The binder covers a patch of the ribosome hibernation promoting factor from a Gammaproteobacteria bacterium where helices lie beside beta strands and their connecting loops. The helices offer leucine and isoleucine side chains bordered by an arginine, the strands a valine and a tyrosine, and one loop a lysine next to an isoleucine.

Target sequence: MQLDITGKHVDINERLRSNIKKKLSRIERHYDQITTVRMILSVDKIQYRAEATVHVNGNELFADTRAPDILSAIDSLVNKLDRQVIKHKEKSTRHRDRAAHR

The binder is an antibody Fv, which starts as: VH: QVQLQESGPGLVKPSETLSVTCTVSGGSISSHKYSWGWIRQPPGKGLEWIGSIGSFGITHYNPSLKSRVTISVDTSKNQFSLKLSSVTAADTAVYYCARLKVTFDPRNPDNSSIYILHWGQGTLVTVSS VL: DIQMTQSPSTLSASVGDSVTITCRASQSIGSAVAWYQQKPGKAPKLLIYKASNLQSGVPSRFSGSGSGTEFTLTISSLQPDDFATYYCQQGYSLPLTFGQGTKLEIK

Computed backbone of the complex, before any changes:
Amino acid sequence: MQLDITGKHVDINERLRSNIKKKLSRIERHYDQITTVRMILSVDKIQYRAEATVHVNGNELFADTRAPDILSAIDSLVNKLDRQVIKHKEKSTRHRDRAAHR
Amino acid sequence: QVQLQESGPGLVKPSETLSVTCTVSGGSISSHKYSWGWIRQPPGKGLEWIGSIGSFGITHYNPSLKSRVTISVDTSKNQFSLKLSSVTAADTAVYYCARLKVTFDPRNPDNSSIYILHWGQGTLVTVSS
Amino acid sequence: DIQMTQSPSTLSASVGDSVTITCRASQSIGSAVAWYQQKPGKAPKLLIYKASNLQSGVPSRFSGSGSGTEFTLTISSLQPDDFATYYCQQGYSLPLTFGQGTKLEIK
């Protein structure tokens, strides 16, 4: 998995990058076909926005969140992505099962 | 009860770096629920926000001071510090450290607000030859 | 930057009076205003946050109101301890900015 993190008015340091990578590893346990994650962390007025595009086997998943602090924004984003990856995995499993029975 | 206490030299020469440290007691500086900031007040004048530091060491600085300001955290000492470089007489002020809080409305994010929940006692820093 | 303009700059009143201090924002800021009290030689103290919420431990004779661009701090039945300087502060966007202050003096 390739992780690209961009900051808009937020300086991305190694401590923050390491925390994000650790949290995304949970998603990789559920689904190993993630190729890239592009994440943007920004501040708008006084709140943080975390958004990500996840590339999986030719598909693209997107989520974003807002929170009063960057940790809460990232946690909420990772939880949303995890749910979307699980949902995507379930669709792929049903399509393979239908193809195998034909 | 959270308490904030400033410390540092009270006198700084022009062109040098002003340095103030804030010691936090009664609470952890590592909590992601709060940011930690600096505000200054020139003698007999109003209040100016300098900047803040939050989770993961993410900083925000007043654009009027941005190139001269550094705010940092020492979690092992439960302290955060201000450095202001290239000072002049205009930087003479009482320096307050602060604990900042955000009220957040998830249904209407534009209804959020930052305010200063706790102030340190303040320390006067004089810039003089 | 959002400018906060307080009025009046100085206010004279007697113990037992009720007074109102006004703060005007240069743009709409919802309810993102806090009010602070500062006595000479002391740090400011939070009174009101988010325009109308009374901070714990602050006497109920302090109240705040307003939204958008106009905000007020009202002090009913003034006590001797209330003679101080008062600041409003917008917390809507960075940089945080303060009004210039209102000095409340004994008449």

Binder residues carry H: for the heavy chain or L: for the light chain, and target residues have no prefix. Numbering runs sequentially along each chain and follows no antibody scheme. Every structure and outcome here is a computed prediction, and none comes from an experiment.

At the start, CDR-H2 sets H:F56 against R15, L16, N19, I70 and L71, with H:I58 on V10 and I70 and H:H60 by V43 and Y48. CDR-H3 lays H:F104 across Q47, R66, A67 and P68, and joins CDR-L3 around the loop bearing K45 and I46.

## Design 1

With H:F104->W, H:I114->T and L:L94->Y, the design underperforms the starting Fv in silico. The tryptophan and tyrosine keep the partners of the residues they replace, and H:I58 gains contact with Y48, but threonine only grazes I46. Losing nonpolar cover on that isoleucine is a plausible cost, though the changes cannot be separated.

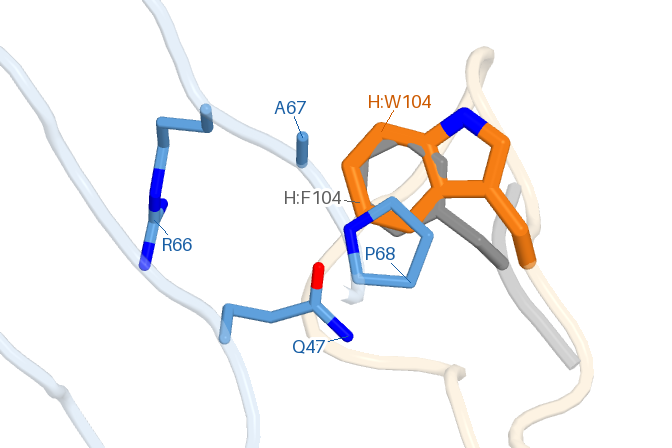
H:F104->W beside Q47, R66, A67 and P68, with the old side chain in gray, the new one in orange and target residues in blue. Dashes in these pictures mark polar contacts in a single prediction; the text goes by what most predictions agree on, which may be fewer bonds.

## Design 2

H:S55->Y, H:I58->M and H:S113->P together underperform the start by a wide margin in silico. The binder can no longer be placed reliably, so there are no new contacts to read. Both serines lay at the fringe of the interface, while H:I58 rested on V10 and I70. A bulky tyrosine might crowd CDR-H2, or proline might distort CDR-H3.

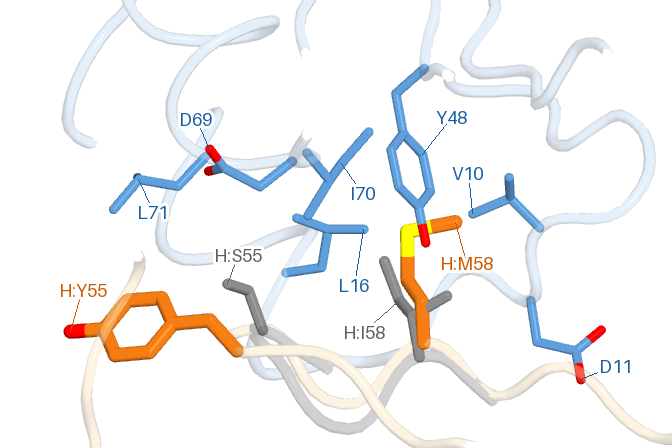
H:I58->M and H:S55->Y, laid onto the earlier pose, near V10, Y48, D69, I70 and L71.

## Design 3

This design pairs H:F56->N with L:S93->R and greatly underperforms in silico, again without a dependable pose. A small, polar asparagine is unlikely to replace a phenyl ring among L16, I70 and L71. The arginine also brings positive charge to a position that lay against K45, so either change could contribute.

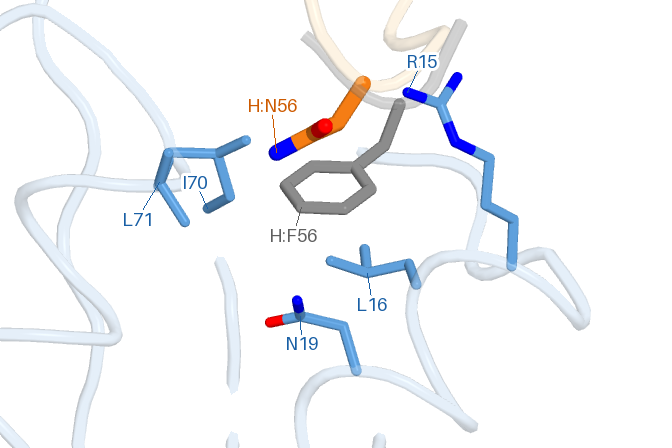
H:F56->N, laid onto the earlier pose, among R15, L16, N19, I70 and L71.

## Design 4

The changes are H:S112->F, H:I114->L and L:Y92->K, and the result underperforms severely in silico. Its position on the target is uncertain. All the original residues touched the same loop, the heavy-chain pair at I46 and the tyrosine through packing and a hydrogen bond to K45. Crowding at I46 and repulsion between lysines are both possible.

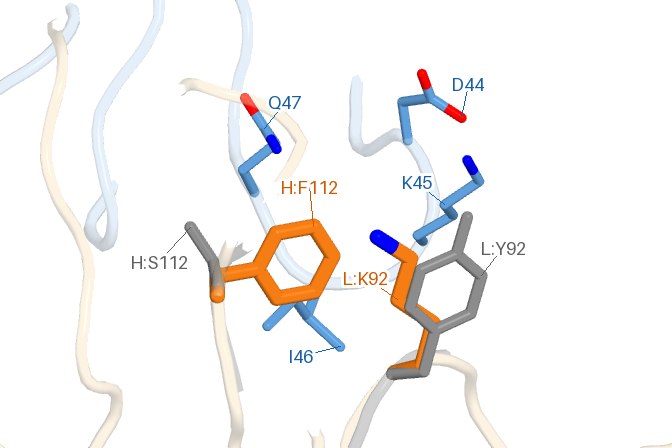
H:S112->F and L:Y92->K, laid onto the earlier pose, beside D44, K45, I46 and Q47.

## Design 5

H:G57->D with L:G30->Y outperforms the start in silico, and both changes carry forward. Glycine hardly reached R15, whereas aspartate forms a salt bridge with it. L:Y30, like the glycine before it, makes no lasting contact, so the charge pair is the likelier source of the gain. It comes despite the loss of H:S112 packing on I46 and of the hydrogen bond from L:Y92 to K45.

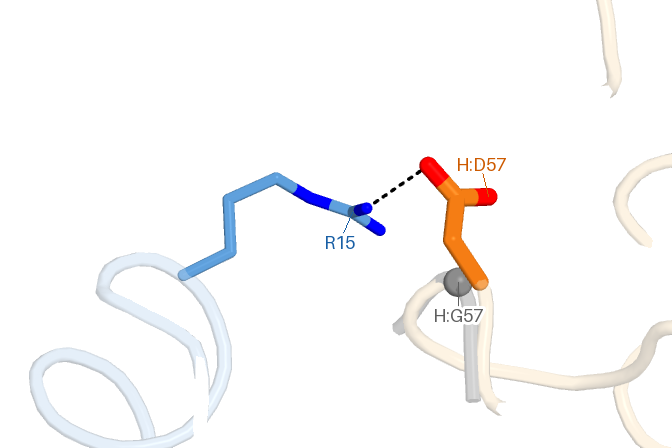
H:G57->D next to the target's R15.

## Design 6

Adding H:D110->E, L:G91->R and L:Y92->T gives a design that falls far below the best design so far in silico. Glutamate keeps the charge of H:D110 but loses its salt bridge to K45, a reminder that geometry matters too. Threonine only skims K45, where tyrosine packed, and the arginine hardly engages I46. A looser hold on the lysine probably contributes.

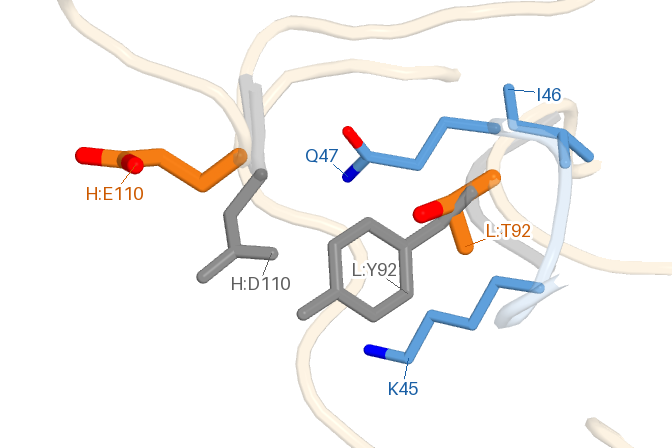
L:Y92->T and H:D110->E around K45, I46 and Q47.

## Design 7

H:H32->R and H:I114->F underperform in silico. Arginine stays on L71 and trades packing on D69 for a salt bridge to D75, while phenylalanine still meets I46. Elsewhere H:F56 loses contact with I70, which may offset the new charge pair. An added salt bridge does not guarantee a better design.

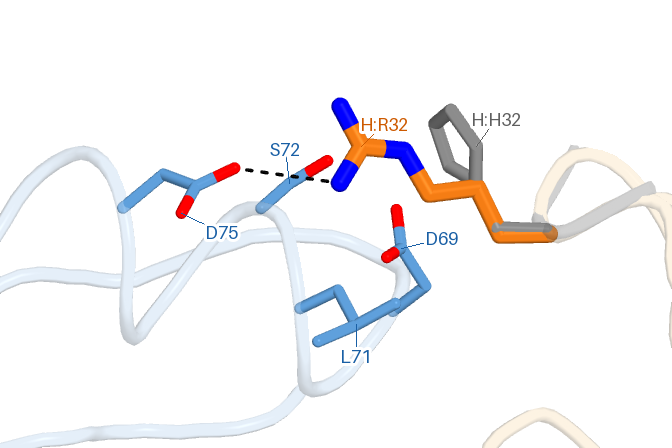
H:H32->R with D69, L71, S72 and D75.

## Design 8

Carrying H:V102->S and L:S93->L, this design runs about level with the best design so far in silico and is not kept. Serine largely gives up the valine's contact with P68. The new leucine lies against K45 as serine did, while its neighbour L:L94 leaves I46. These losses seem either tolerable or compensated.

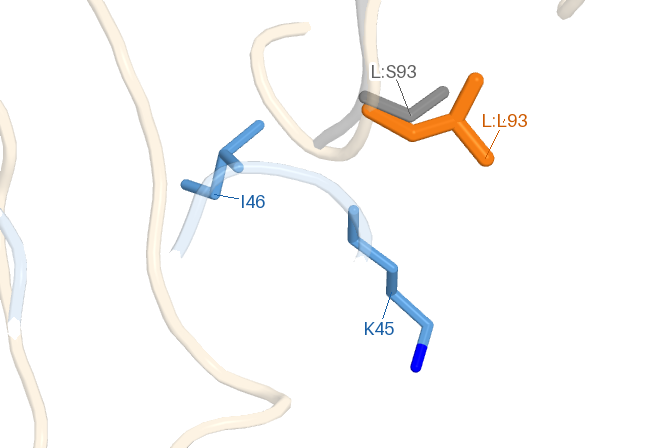
L:S93->L beside K45 and I46.

## Design 9

H:S112->T and H:S113->N underperform heavily in silico. Threonine adds packing on I46 and Q47 and a hydrogen bond to Q47, and asparagine stays as marginal to I46 as serine was. The contacts do not explain the drop.

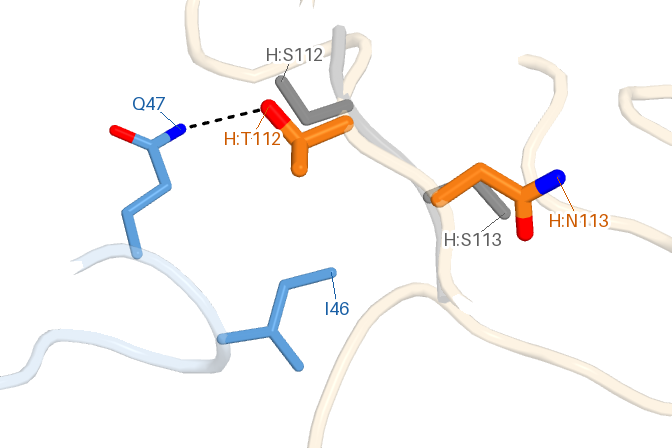
H:S112->T and H:S113->N near I46 and Q47.

## Design 10

Here H:S113->A, H:I114->M and H:Y115->H outperform design 5 in silico, and all are kept. Methionine takes over the packing on I46, alanine remains peripheral, and histidine has no stable target partner. The flexible methionine may fit I46 better, but the contacts show no clear cause. H:D110 even ends up near the like-charged D44.

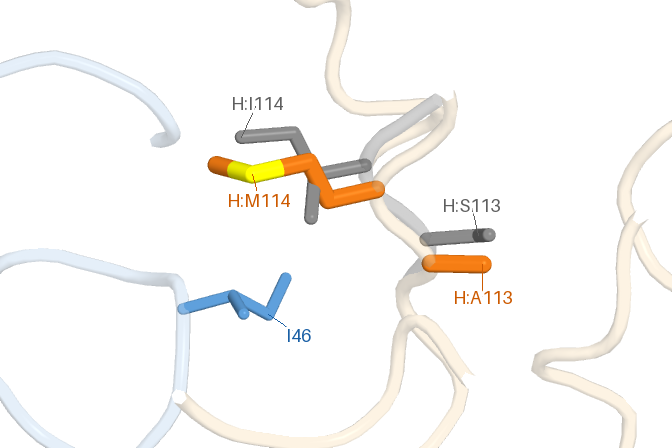
H:I114->M and H:S113->A by I46.

## Design 11

The combination of H:S31->D, H:G54->A and H:H60->F outperforms design 10 in silico and becomes the best design so far. Histidine touched V43 and hydrogen-bonded to Y48, whereas phenylalanine packs against both, suggesting that this strand surface suits a nonpolar ring. The alanine just brushes Y48 and the aspartate finds no steady partner, although neither can be ruled out as a contributor.

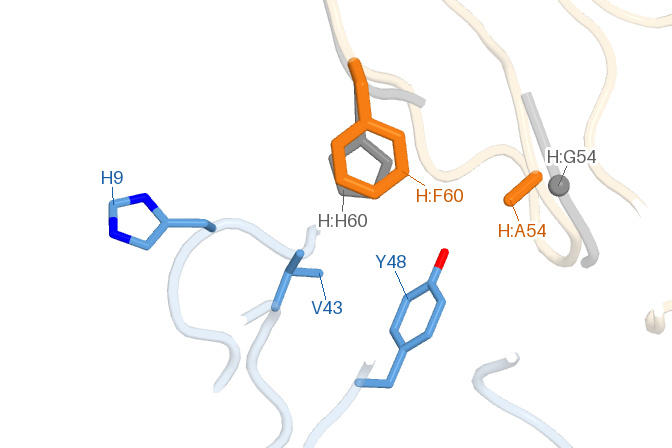
H:H60->F and H:G54->A with the target's H9, V43 and Y48.

## Design 12

H:H32->R, H:F104->W and L:S93->A roughly match design 11 in silico and are not adopted. Arginine again reaches D75, giving up the histidine's hydrogen bond to D69. Tryptophan covers R66, A67 and P68 and extends to Q47, and alanine still touches K45. The first two changes are tolerated here, hinting that their companions were the trouble in designs 1 and 7, though the background differs.

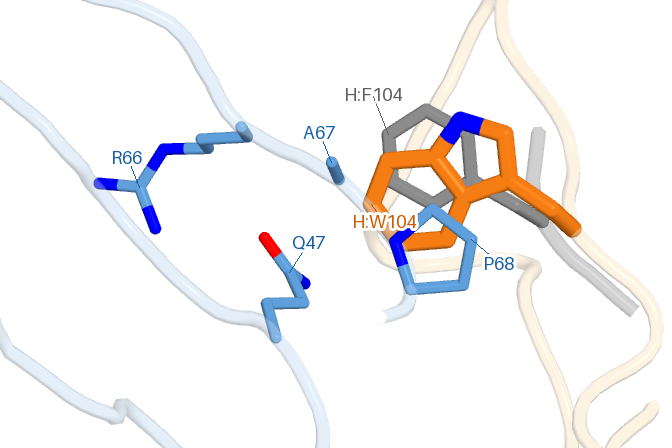
H:F104->W over Q47, R66, A67 and P68.

## Design 13

With H:F56->L, H:F60->M and L:Y92->I, the design underperforms sharply in silico. Each change removes an aromatic ring. Leucine keeps L16, N19 and L71 but lets go of R15 and I70, methionine loses Y48, and isoleucine scarcely reaches K45. H:D110 also switches its salt bridge from K45 to R66. Thinner packing across the site probably accounts for the size of the loss.

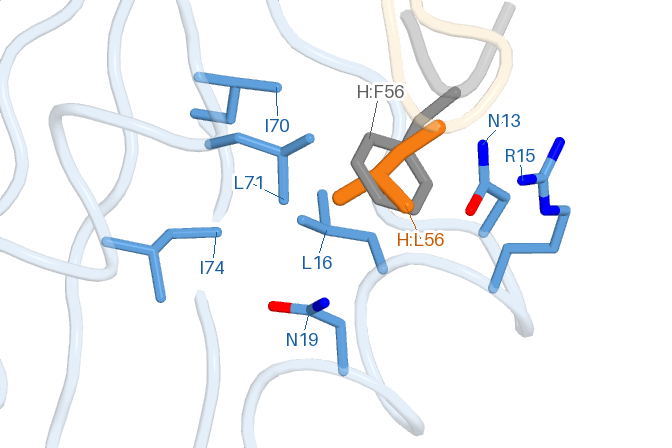
H:F56->L among N13, R15, L16, N19, I70 and L71.

## Design 14

H:A54->V plus H:D57->L underperforms in silico. Leucine lies along R15 but cannot pair with its charge. Valine makes no more of Y48 than alanine did, and H:I58 slips off I70. Read alongside design 5, this supports an acid at H:57, although neither design changes that position alone.

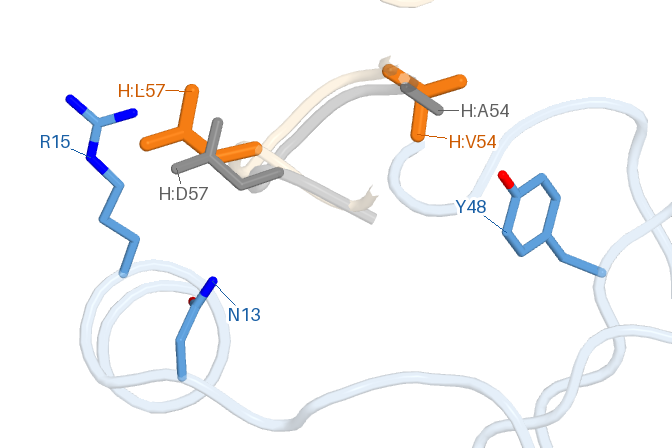
H:D57->L and H:A54->V with N13, R15 and Y48.

## Design 15

Introducing H:F56->R, H:I58->W and L:S93->K makes the design underperform by a large margin in silico. The arginine abandons L16, N19, I70 and L71, loses the backbone hydrogen bond to N13, and sits close to the similarly positive R15. That looks like the main cost. Tryptophan retains V10 and I70, leaves Y48, and reaches L16 and the backbone of D11, while lysine still contacts K45.

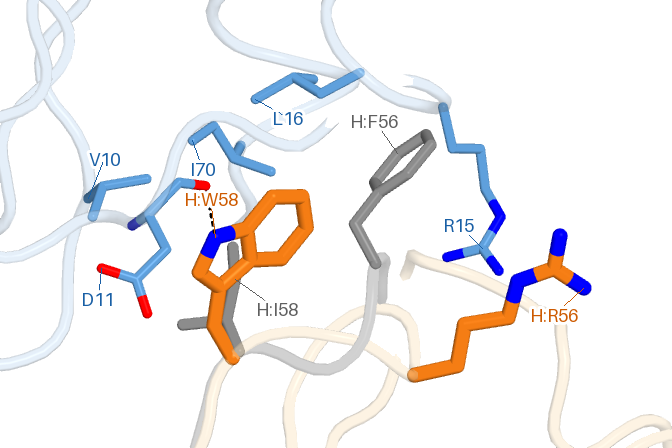
H:F56->R and H:I58->W near V10, D11, R15, L16 and I70, with the old binder laid onto the new pose.

## Design 16

H:F60->L, H:F104->L and L:Y92->W underperform the best design so far in silico. Both leucines cover less than the rings they replace: H:L60 only grazes V43 and Y48, and H:L104 holds P68 without R66 or A67. Tryptophan stays on K45, but the salt bridge from H:D110 to that lysine disappears. Reduced packing and the lost charge pair may both matter.

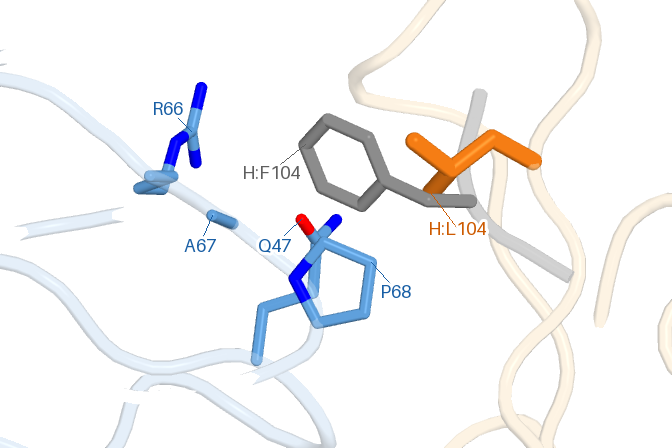
H:F104->L beside Q47, R66, A67 and P68.

## Design 17

This design combines H:F56->L, H:F104->L and H:S112->T, and it underperforms in silico. The leucines repeat their earlier losses, R15 and I70 at H:56 and R66 and A67 at H:104. Threonine again hydrogen-bonds to Q47, and L:Y92 regains its bond to K45, but these polar gains apparently do not make up for the missing rings.

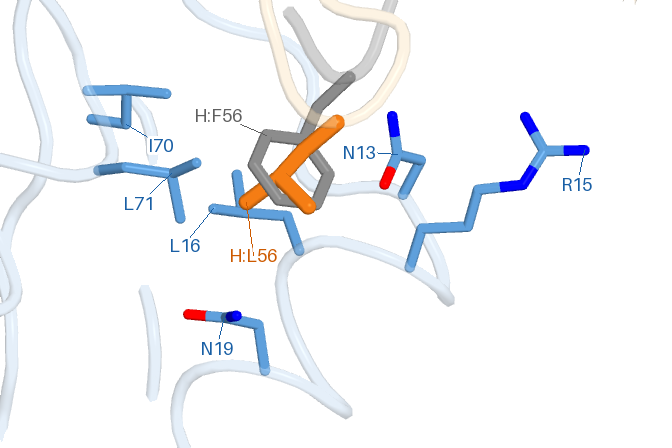
H:F56->L with N13, R15, L16, N19, I70 and L71.

## Design 18

H:D110->L, H:S112->R and L:L94->H yield a design that underperforms in silico. Arginine packs against I46, as does histidine, which adds a hydrogen bond to the backbone of K45. Leucine removes the unfavourable approach to D44 but also the salt bridge to K45, and it finds no partner of its own. As in design 6, losing that bridge is a plausible cause.

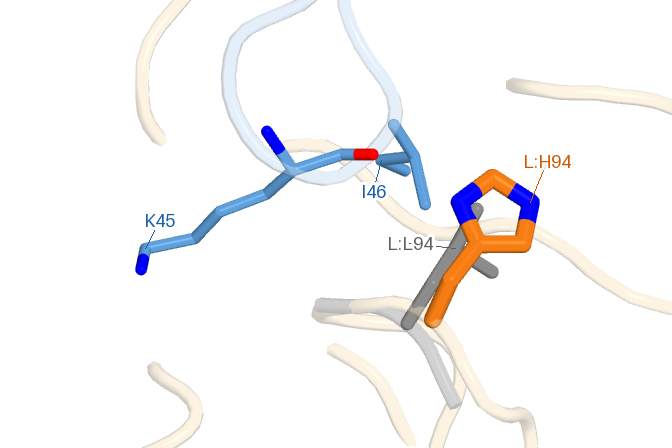
L:L94->H next to K45 and I46.

## The overall best design

Design 11 is the best overall, and it far outperforms the start in silico, with a confidently predicted interface. It carries H:G57->D and L:G30->Y from design 5, H:S113->A, H:I114->M and H:Y115->H from design 10, and its own H:S31->D, H:G54->A and H:H60->F.

Its sequence is: VH: QVQLQESGPGLVKPSETLSVTCTVSGGSISDHKYSWGWIRQPPGKGLEWIGSIASFDITFYNPSLKSRVTISVDTSKNQFSLKLSSVTAADTAVYYCARLKVTFDPRNPDNSAMHILHWGQGTLVTVSS VL: DIQMTQSPSTLSASVGDSVTITCRASQSIYSAVAWYQQKPGKAPKLLIYKASNLQSGVPSRFSGSGSGTEFTLTISSLQPDDFATYYCQQGYSLPLTFGQGTKLEIK

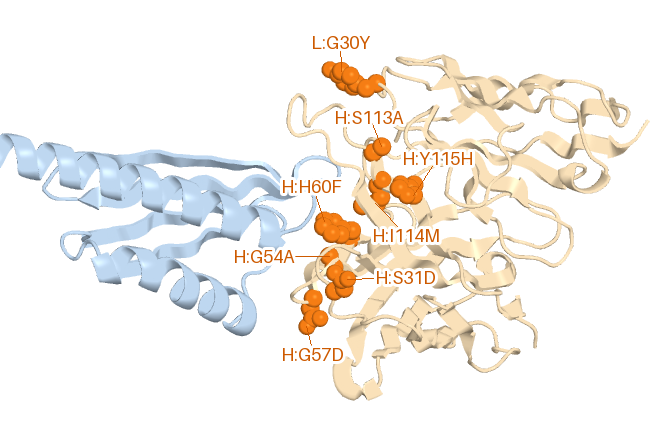
The whole final complex, with the target in pale blue, the binder in pale orange and side chains that differ from the start as orange spheres.

## What this target wants

Because the changes always come in groups, preferences at single positions are inferences. The predictions favor aromatic rings on the target's nonpolar patches: phenylalanine at H:56 against L16, I70 and L71, phenylalanine at H:60 on V43 and Y48, and phenylalanine or perhaps tryptophan at H:104 over R66 to P68. Between the first two, H:I58 supplies packing on V10, Y48 and I70.

They also favor aspartates facing the target's positive charges, at H:57 for R15 and at H:110 for K45. The loop holding that lysine is best covered by tyrosine at L:92, with methionine at H:114 and leucine at L:94 on I46. L:93 appears more forgiving, accepting alanine or leucine.

The predictions argue against shrinking the aromatic side chains, placing positive charge beside R15 or K45, and giving up either aspartate. Every design that enlarges H:S112 or H:S113 also fares worse, even when it gains contacts, so an extra hydrogen bond or packing contact is not enough reason to keep a change.